Designing a minibinder against a cyclic nucleotide-binding domain

The target is a bacterial cyclic nucleotide-binding domain-containing protein.

Target sequence: MLSVRKILILKKVPLFKDMTADALSILSSIAEEKVFGKSNQVFEKGDQGSSLYIIIDGSIRIHDAYDVQKASKTLAILKEGDFFGELSILGNESRSASATAVDDSVLLEIGQEPFHRMLMENFDLSKNLISTLADRIRQLTNKLQD

Starting binder: DDIEEVEEALEEIGREDDEDDREDLLEIMLRARDDGDDIAEALEAILDNFDPDTAKVVFQVLLEFLEVLEEEEAAA

Here is the predicted structure of the unmutated complex.
Amino acid sequence: MLSVRKILILKKVPLFKDMTADALSILSSIAEEKVFGKSNQVFEKGDQGSSLYIIIDGSIRIHDAYDVQKASKTLAILKEGDFFGELSILGNESRSASATAVDDSVLLEIGQEPFHRMLMENFDLSKNLISTLADRIRQLTNKLQD
Amino acid sequence: DDIEEVEEALEEIGREDDEDDREDLLEIMLRARDDGDDIAEALEAILDNFDPDTAKVVFQVLLEFLEVLEEEEAAA
């Protein structure tokens, strides 16, 4: 994939909101393109995960079961511009859910160490991530109080 | 006020990456949650004051906090 196209896609991801062109360029240089065919599994719940994924084409199903032949609870359907795997990349080593391609999909993969380095050097990324986690805390807290 | 205690803990953390400070922050956040306080509001209120070292430590505590919440949600 062309570097300019990666930068334009990354710029639209909410996690990378307000990042400078220089930061996006670095991010694009560390992001690796991964291709998953329809129904191929990206990772399974319990796997040792060290990568964040961003969807640039296609769609990904987040679910709590590992076997596509058995009924599994769909937790989310993610589309272009969405990301997943952020909890494992931040320090929790096991995946909390499974991820499977619904359609032929193209993802950008960002490894744990380069992502942590970006967090150390980029306040906008850190703020966006904390804001994302705060929203998740609010959602989980509301469910538990209901 | 548990929210004020969370805000103070967030502002003090990260200077030295002290495990005791991380455990204290987690305990304060869990107590504030149990009291019905809005942890997310406290985080958002001081978000612009973080430096990179503080943000890294805060992420680790948030991950542990989320693991507790997710375990509770799965058990419910």

All structures and outcomes here are computed predictions, untested by experiment.

1. Q: In the binder's fourth helix, F65 rests against target I137. What does F65Q do? A: The calculation strongly disfavors it and finds no reliable binding arrangement. A polar amide is probably a poor replacement for a ring covering isoleucine. The starting design remains the baseline.

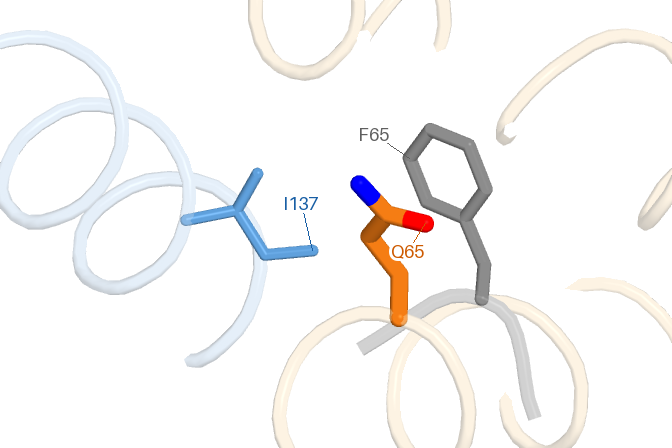
F65Q beside target I137, with the old side chain gray, the new one orange and the target blue. Here and below, any dashes link polar atoms that lie close in one sampled model; the text follows the consensus of the predictions, so the two can differ.

2. Q: Binder I39 grazes target I137, D48 forms a salt bridge with K127, Q60 has no stable partner, and E72 lies against L144. How does I39V+D48E+Q60L+E72K fare? A: It brings a large predicted loss and is dropped. The model cannot place this variant confidently, and no single mutation can be blamed.

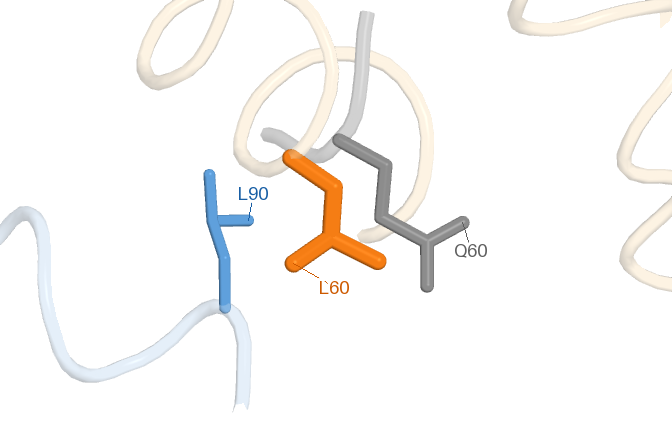
Q60L with target L90.

3. Q: Binder D38 pairs with target R138. Around the start of helix 4, P52 leans on target F123, while D51 and D53 skim F123 and M120. What follows from D38E+D51R+P52F+D53Y? A: Binding is much less likely, by the model, and the baseline stays. Three neighboring bulky replacements may disturb the turn into the helix, but there is no dependable complex to inspect.

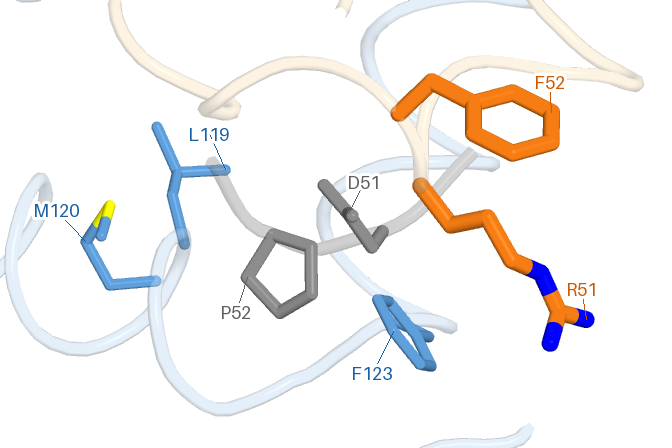
P52F and D51R, overlaid on the earlier pose, with target L119, M120 and F123.

4. Q: Binder F50, in the loop between helices 3 and 4, contacts target I130. Does F50I matter? A: It is predicted to be neutral and is not kept. I50 meets target F123 instead, and binder D48 loses its salt bridge to K127. One hydrophobic contact seems able to substitute for another here.

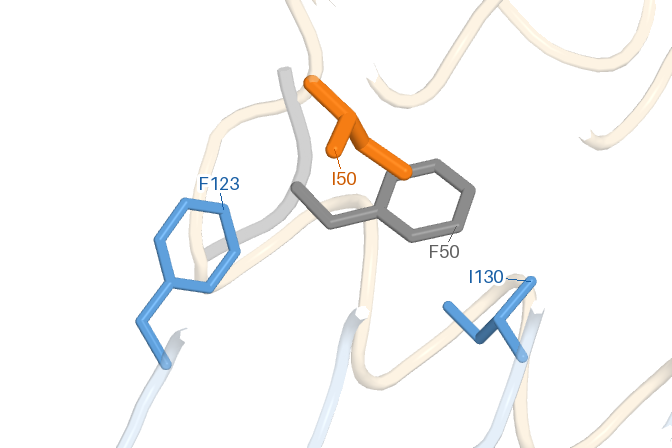
F50I with target F123 and I130.

5. Q: In helix 4, binder L69 covers target I137 and L140, while E70 brushes L87, S96 and L140. What about L69H+E70A? A: The pair is predicted to be deleterious and is discarded. Its placement is uncertain. Histidine may be too polar for leucine's hydrophobic site, though E70A could contribute.

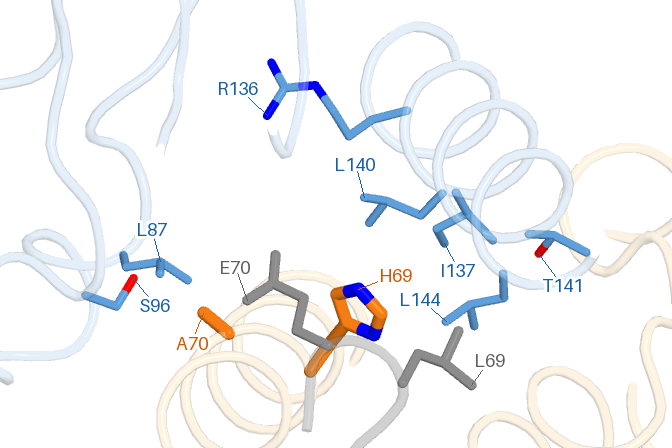
L69H and E70A with target L87, S96, R136, I137, L140, T141 and L144.

6. Q: Binder A40 sits against target A134 and R138, D51 and D53 skim F123 and M120, and L69 covers I137 and L140. How does A40E+D51W+D53V+L69R compare? A: It is heavily disfavored by the calculation, so the baseline holds. No clear complex emerges. Charges at two packed positions are plausible causes, although neither is tested alone.

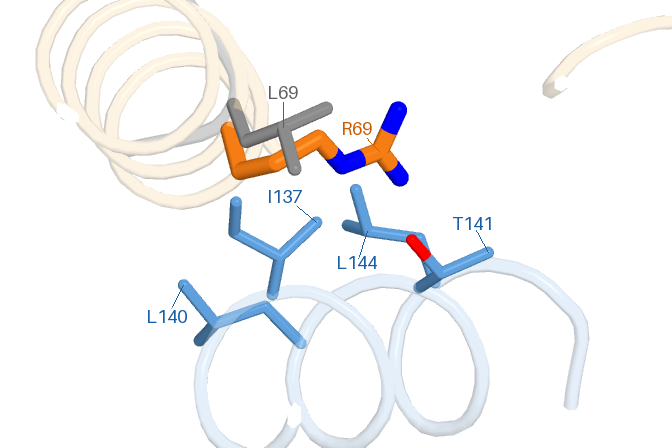
L69R with target I137, L140, T141 and L144.

7. Q: Binder L43, in helix 3, touches target A134, and L62, in helix 4, touches I130 and L133. Both stay hydrophobic in L43V+L62F, so what happens? A: The predicted loss is large, and the variant is set aside without a trustworthy pose. Shape may matter as well as hydrophobicity: valine is shorter and less suited to helices, while phenylalanine needs more room.

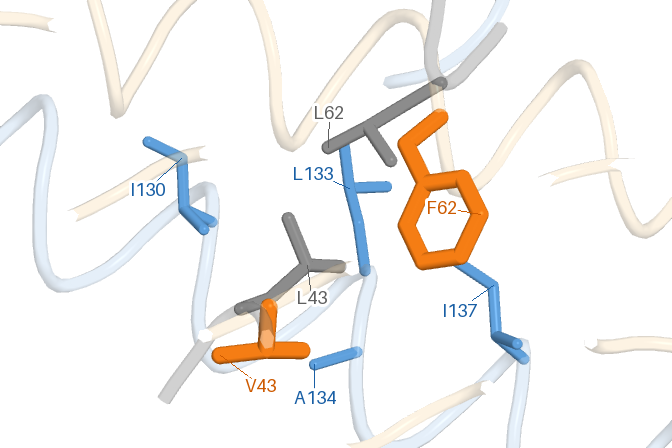
L62F and L43V, overlaid on the earlier pose, with target I130, L133, A134 and I137.

8. Q: Binder I39 grazes target I137, F50 contacts I130, L62 meets I130 and L133, and E70 brushes L87, S96 and L140. What does I39M+F50M+L62N+E70P do? A: The model finds it far less likely to bind and cannot settle its position, so it is dropped. Asparagine puts a polar group in a hydrophobic site, and proline tends to break helices. Either could be responsible.

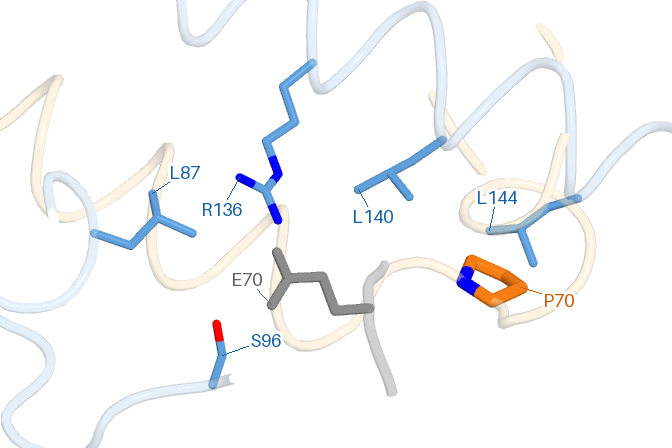
E70P, overlaid on the earlier pose, with target L87, S96, R136, L140 and L144.

9. Q: Binder E44 pairs with target R138 but lies near the like-charged D135. F50 contacts I130, and D51 and P52 touch F123, the former lightly. How does E44D+F50I+D51N+P52R fare? A: The calculation has no real preference, and the baseline stays. D44 keeps the bridge without the close approach to D135. I50 shifts to F123, N51 grazes it, and R52 skims M120 and F123. Binder D38 and D48 lose their salt bridges, so gains and losses may cancel.

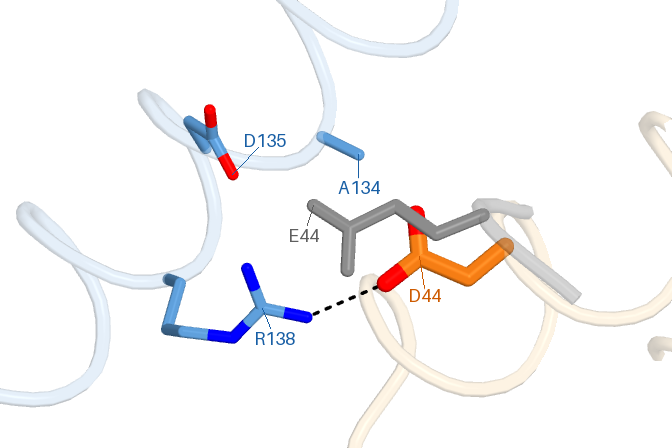
E44D with target A134, D135 and R138.

10. Q: Near the end of helix 4, binder E73 makes only glancing contact with target L140, K143 and L144. What does E73L change? A: It is predicted to be beneficial and becomes the baseline. L73 nestles against target L75, K143 and L144, with a backbone hydrogen bond to target K73. Leucine probably suits these leucines and the hydrocarbon stem of K143 better than a carboxylate does.

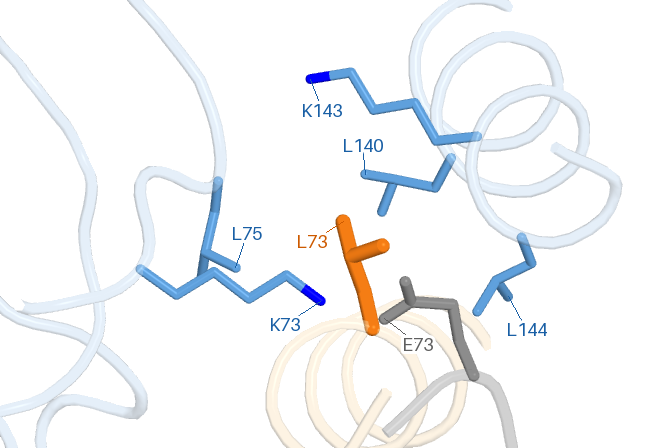
E73L with target K73, L75, L140, K143 and L144.

11. Q: In this baseline, binder D51 grazes target F123, L66 contacts L87, L133, R136 and I137, E70 hydrogen-bonds to S96, and A74 touches D64. What comes of D51V+L66I+E70W+A74H? A: The set is predicted to be neutral and is not adopted. V51 and I66 keep the same partners, W70 spreads over target I62, L75, S96, A97 and L140, and H74 hydrogen-bonds to target K45. Binder D37 replaces D38 in pairing with R138. Binder L73 loses target L75, and A76 loses a backbone hydrogen bond to target K73, perhaps offsetting the additions.

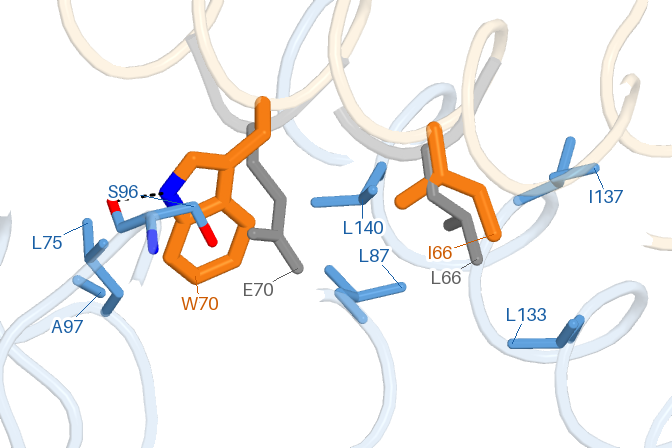
L66I and E70W with target L75, L87, S96, A97, L133, I137 and L140.

12. Q: Within helix 4, binder V58 has no lasting target contact, and L63 lies against target L87 and L90. What is the effect of V58L+L63A? A: A large predicted gain makes this the baseline. L58 reaches target I130, which binder L62 releases, and A63 still touches L87 and L90. Binder I39, F50 and E67 gain packing with target I137, F123 and S96, respectively, while the D48 salt bridge disappears. Lengthening one side chain and trimming another may seat the helix better, but their contributions cannot be separated.

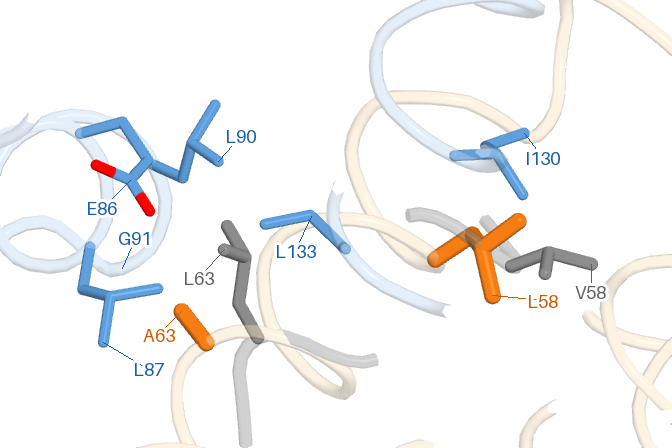
L63A and V58L with target E86, L87, L90, G91, I130 and L133.

13. Q: Binder E12, in helix 1, and E16, in a loop, make no regular target contact. E70 now touches target L75, hydrogen-bonds to S96 and pairs with R136, while A76 makes a backbone hydrogen bond to target K73. How does E12T+E16M+E70Y+A76N fare? A: The calculation favors it, and all four mutations enter the baseline. Y70 lies against target L75, L87 and L140, N76 only brushes K73 and L144, and T12 and M16 stay off the interface. Binder D34 gains a backbone hydrogen bond to Q145 and L69 reaches T141, while D38 loses R138 and F59 loses L133. Aromatic packing at 70 may help, though it is not isolated, and the variant carrying W70 was neutral.

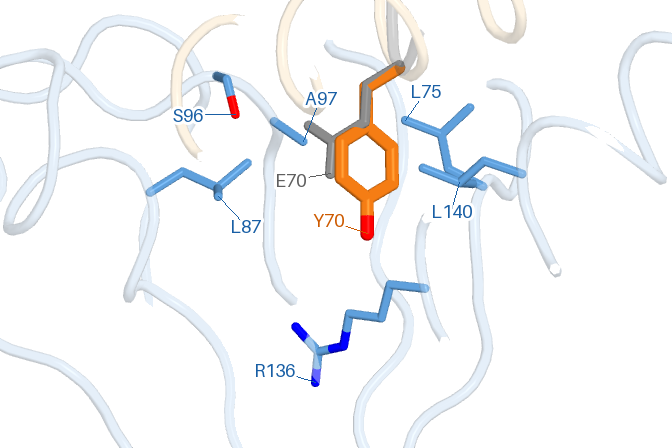
E70Y with target L75, L87, S96, A97, R136 and L140.

14. Q: D18 sits in a binder loop with no consistent target partner. What does D18Q do? A: It produces a predicted loss and is not retained. Q18 is also off the interface. Binder D38 regains R138, but D34, I39 and L69 lose target Q145, I137 and T141, respectively. Direct contacts do not explain this, so the effect may pass through the binder's fold.

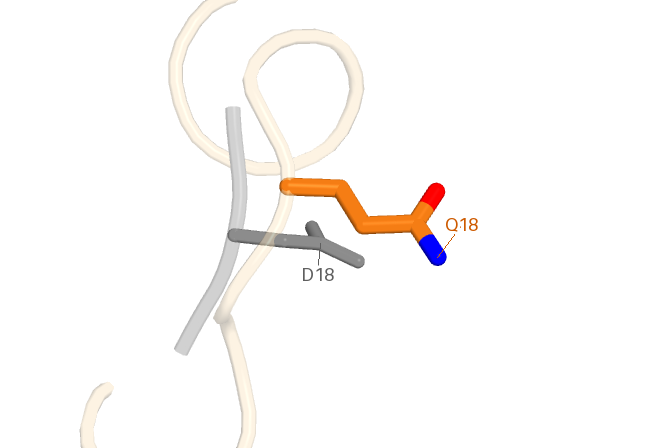
D18Q, with no target residue close enough to draw.

15. Q: Binder L58 contacts target I130, and E72 lies against L144. What happens with L58F+E72A? A: This variant is much less likely to bind, by the model, and the baseline stands. A72 still touches L144, but F58 has no stable target contact. Binder L43, L69 and A74 lose target A134, T141 and D64, respectively. The ring may fit poorly where leucine reached I130, although E72A could share the blame.

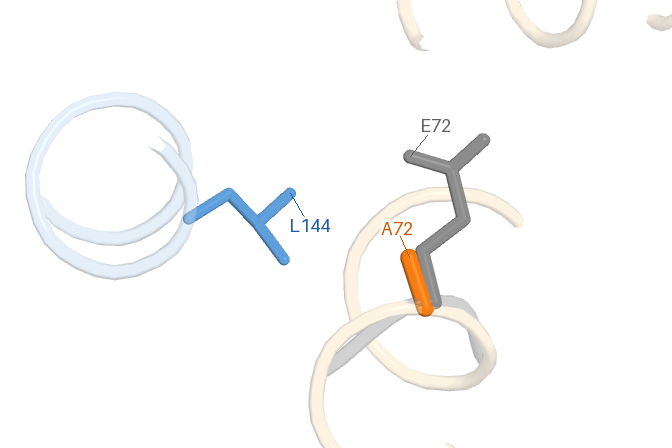
E72A with target L144.

16. Q: Binder D37, in helix 3, skims target R138, T141 and N142, while K56, in helix 4, now lacks a steady partner. How does D37H+K56I compare? A: It is predicted to be deleterious and is left out. H37 makes no lasting contact, and I56 merely grazes target L119 and M120. Binder D38 regains R138, but D34 loses Q145 and L69 loses T141. Removing an acid near R138 may hurt, with little new packing to compensate.

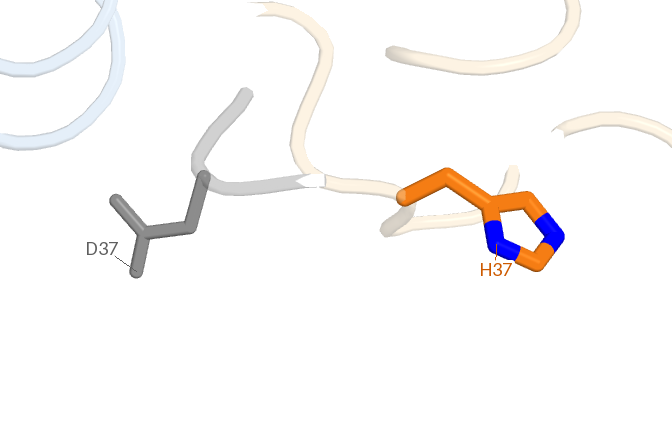
D37H, with the old binder overlaid on the new pose and no target residue close enough to draw.

The best design is variant 13, which carries E12T+E16M+V58L+L63A+E70Y+E73L+A76N. It is strongly favored over the start, and its interface is predicted with confidence.

Final binder: DDIEEVEEALETIGRMDDEDDREDLLEIMLRARDDGDDIAEALEAILDNFDPDTAKVLFQVLAEFLEVLYEELAAN

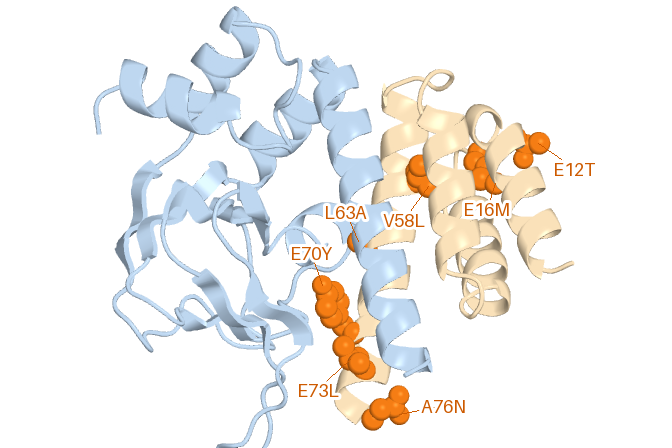
The final complex, with the target pale blue, the binder pale orange and side chains that differ from the start as orange spheres.

For this target, the predictions favor a long hydrophobic face on binder helix 4. L58, F59, L62, F65, L66 and L69 cover the target's helical surface, notably I130, L133, I137 and L140. Helix 3 adds I39, A40, L43 and L47, and loop residue F50 meets target F123 and I130. Fit appears to matter: leucine at 58 together with small alanine at 63, facing target L87 and L90, gives the largest predicted gain. Toward the helix end, the model favors leucine at 73 against target L75 and L144, and accommodates tyrosine at 70.

Binder E44 retains a salt bridge to target R138, whereas the bridges from D38 and D48 appear dispensable. The predictions argue against glutamine at 65 and, despite its lack of target contact, at 18. With less certainty, because the mutations come in groups, they also disfavor polar or charged residues at 62 and 69, phenylalanine at 58 or 62, and proline at 70.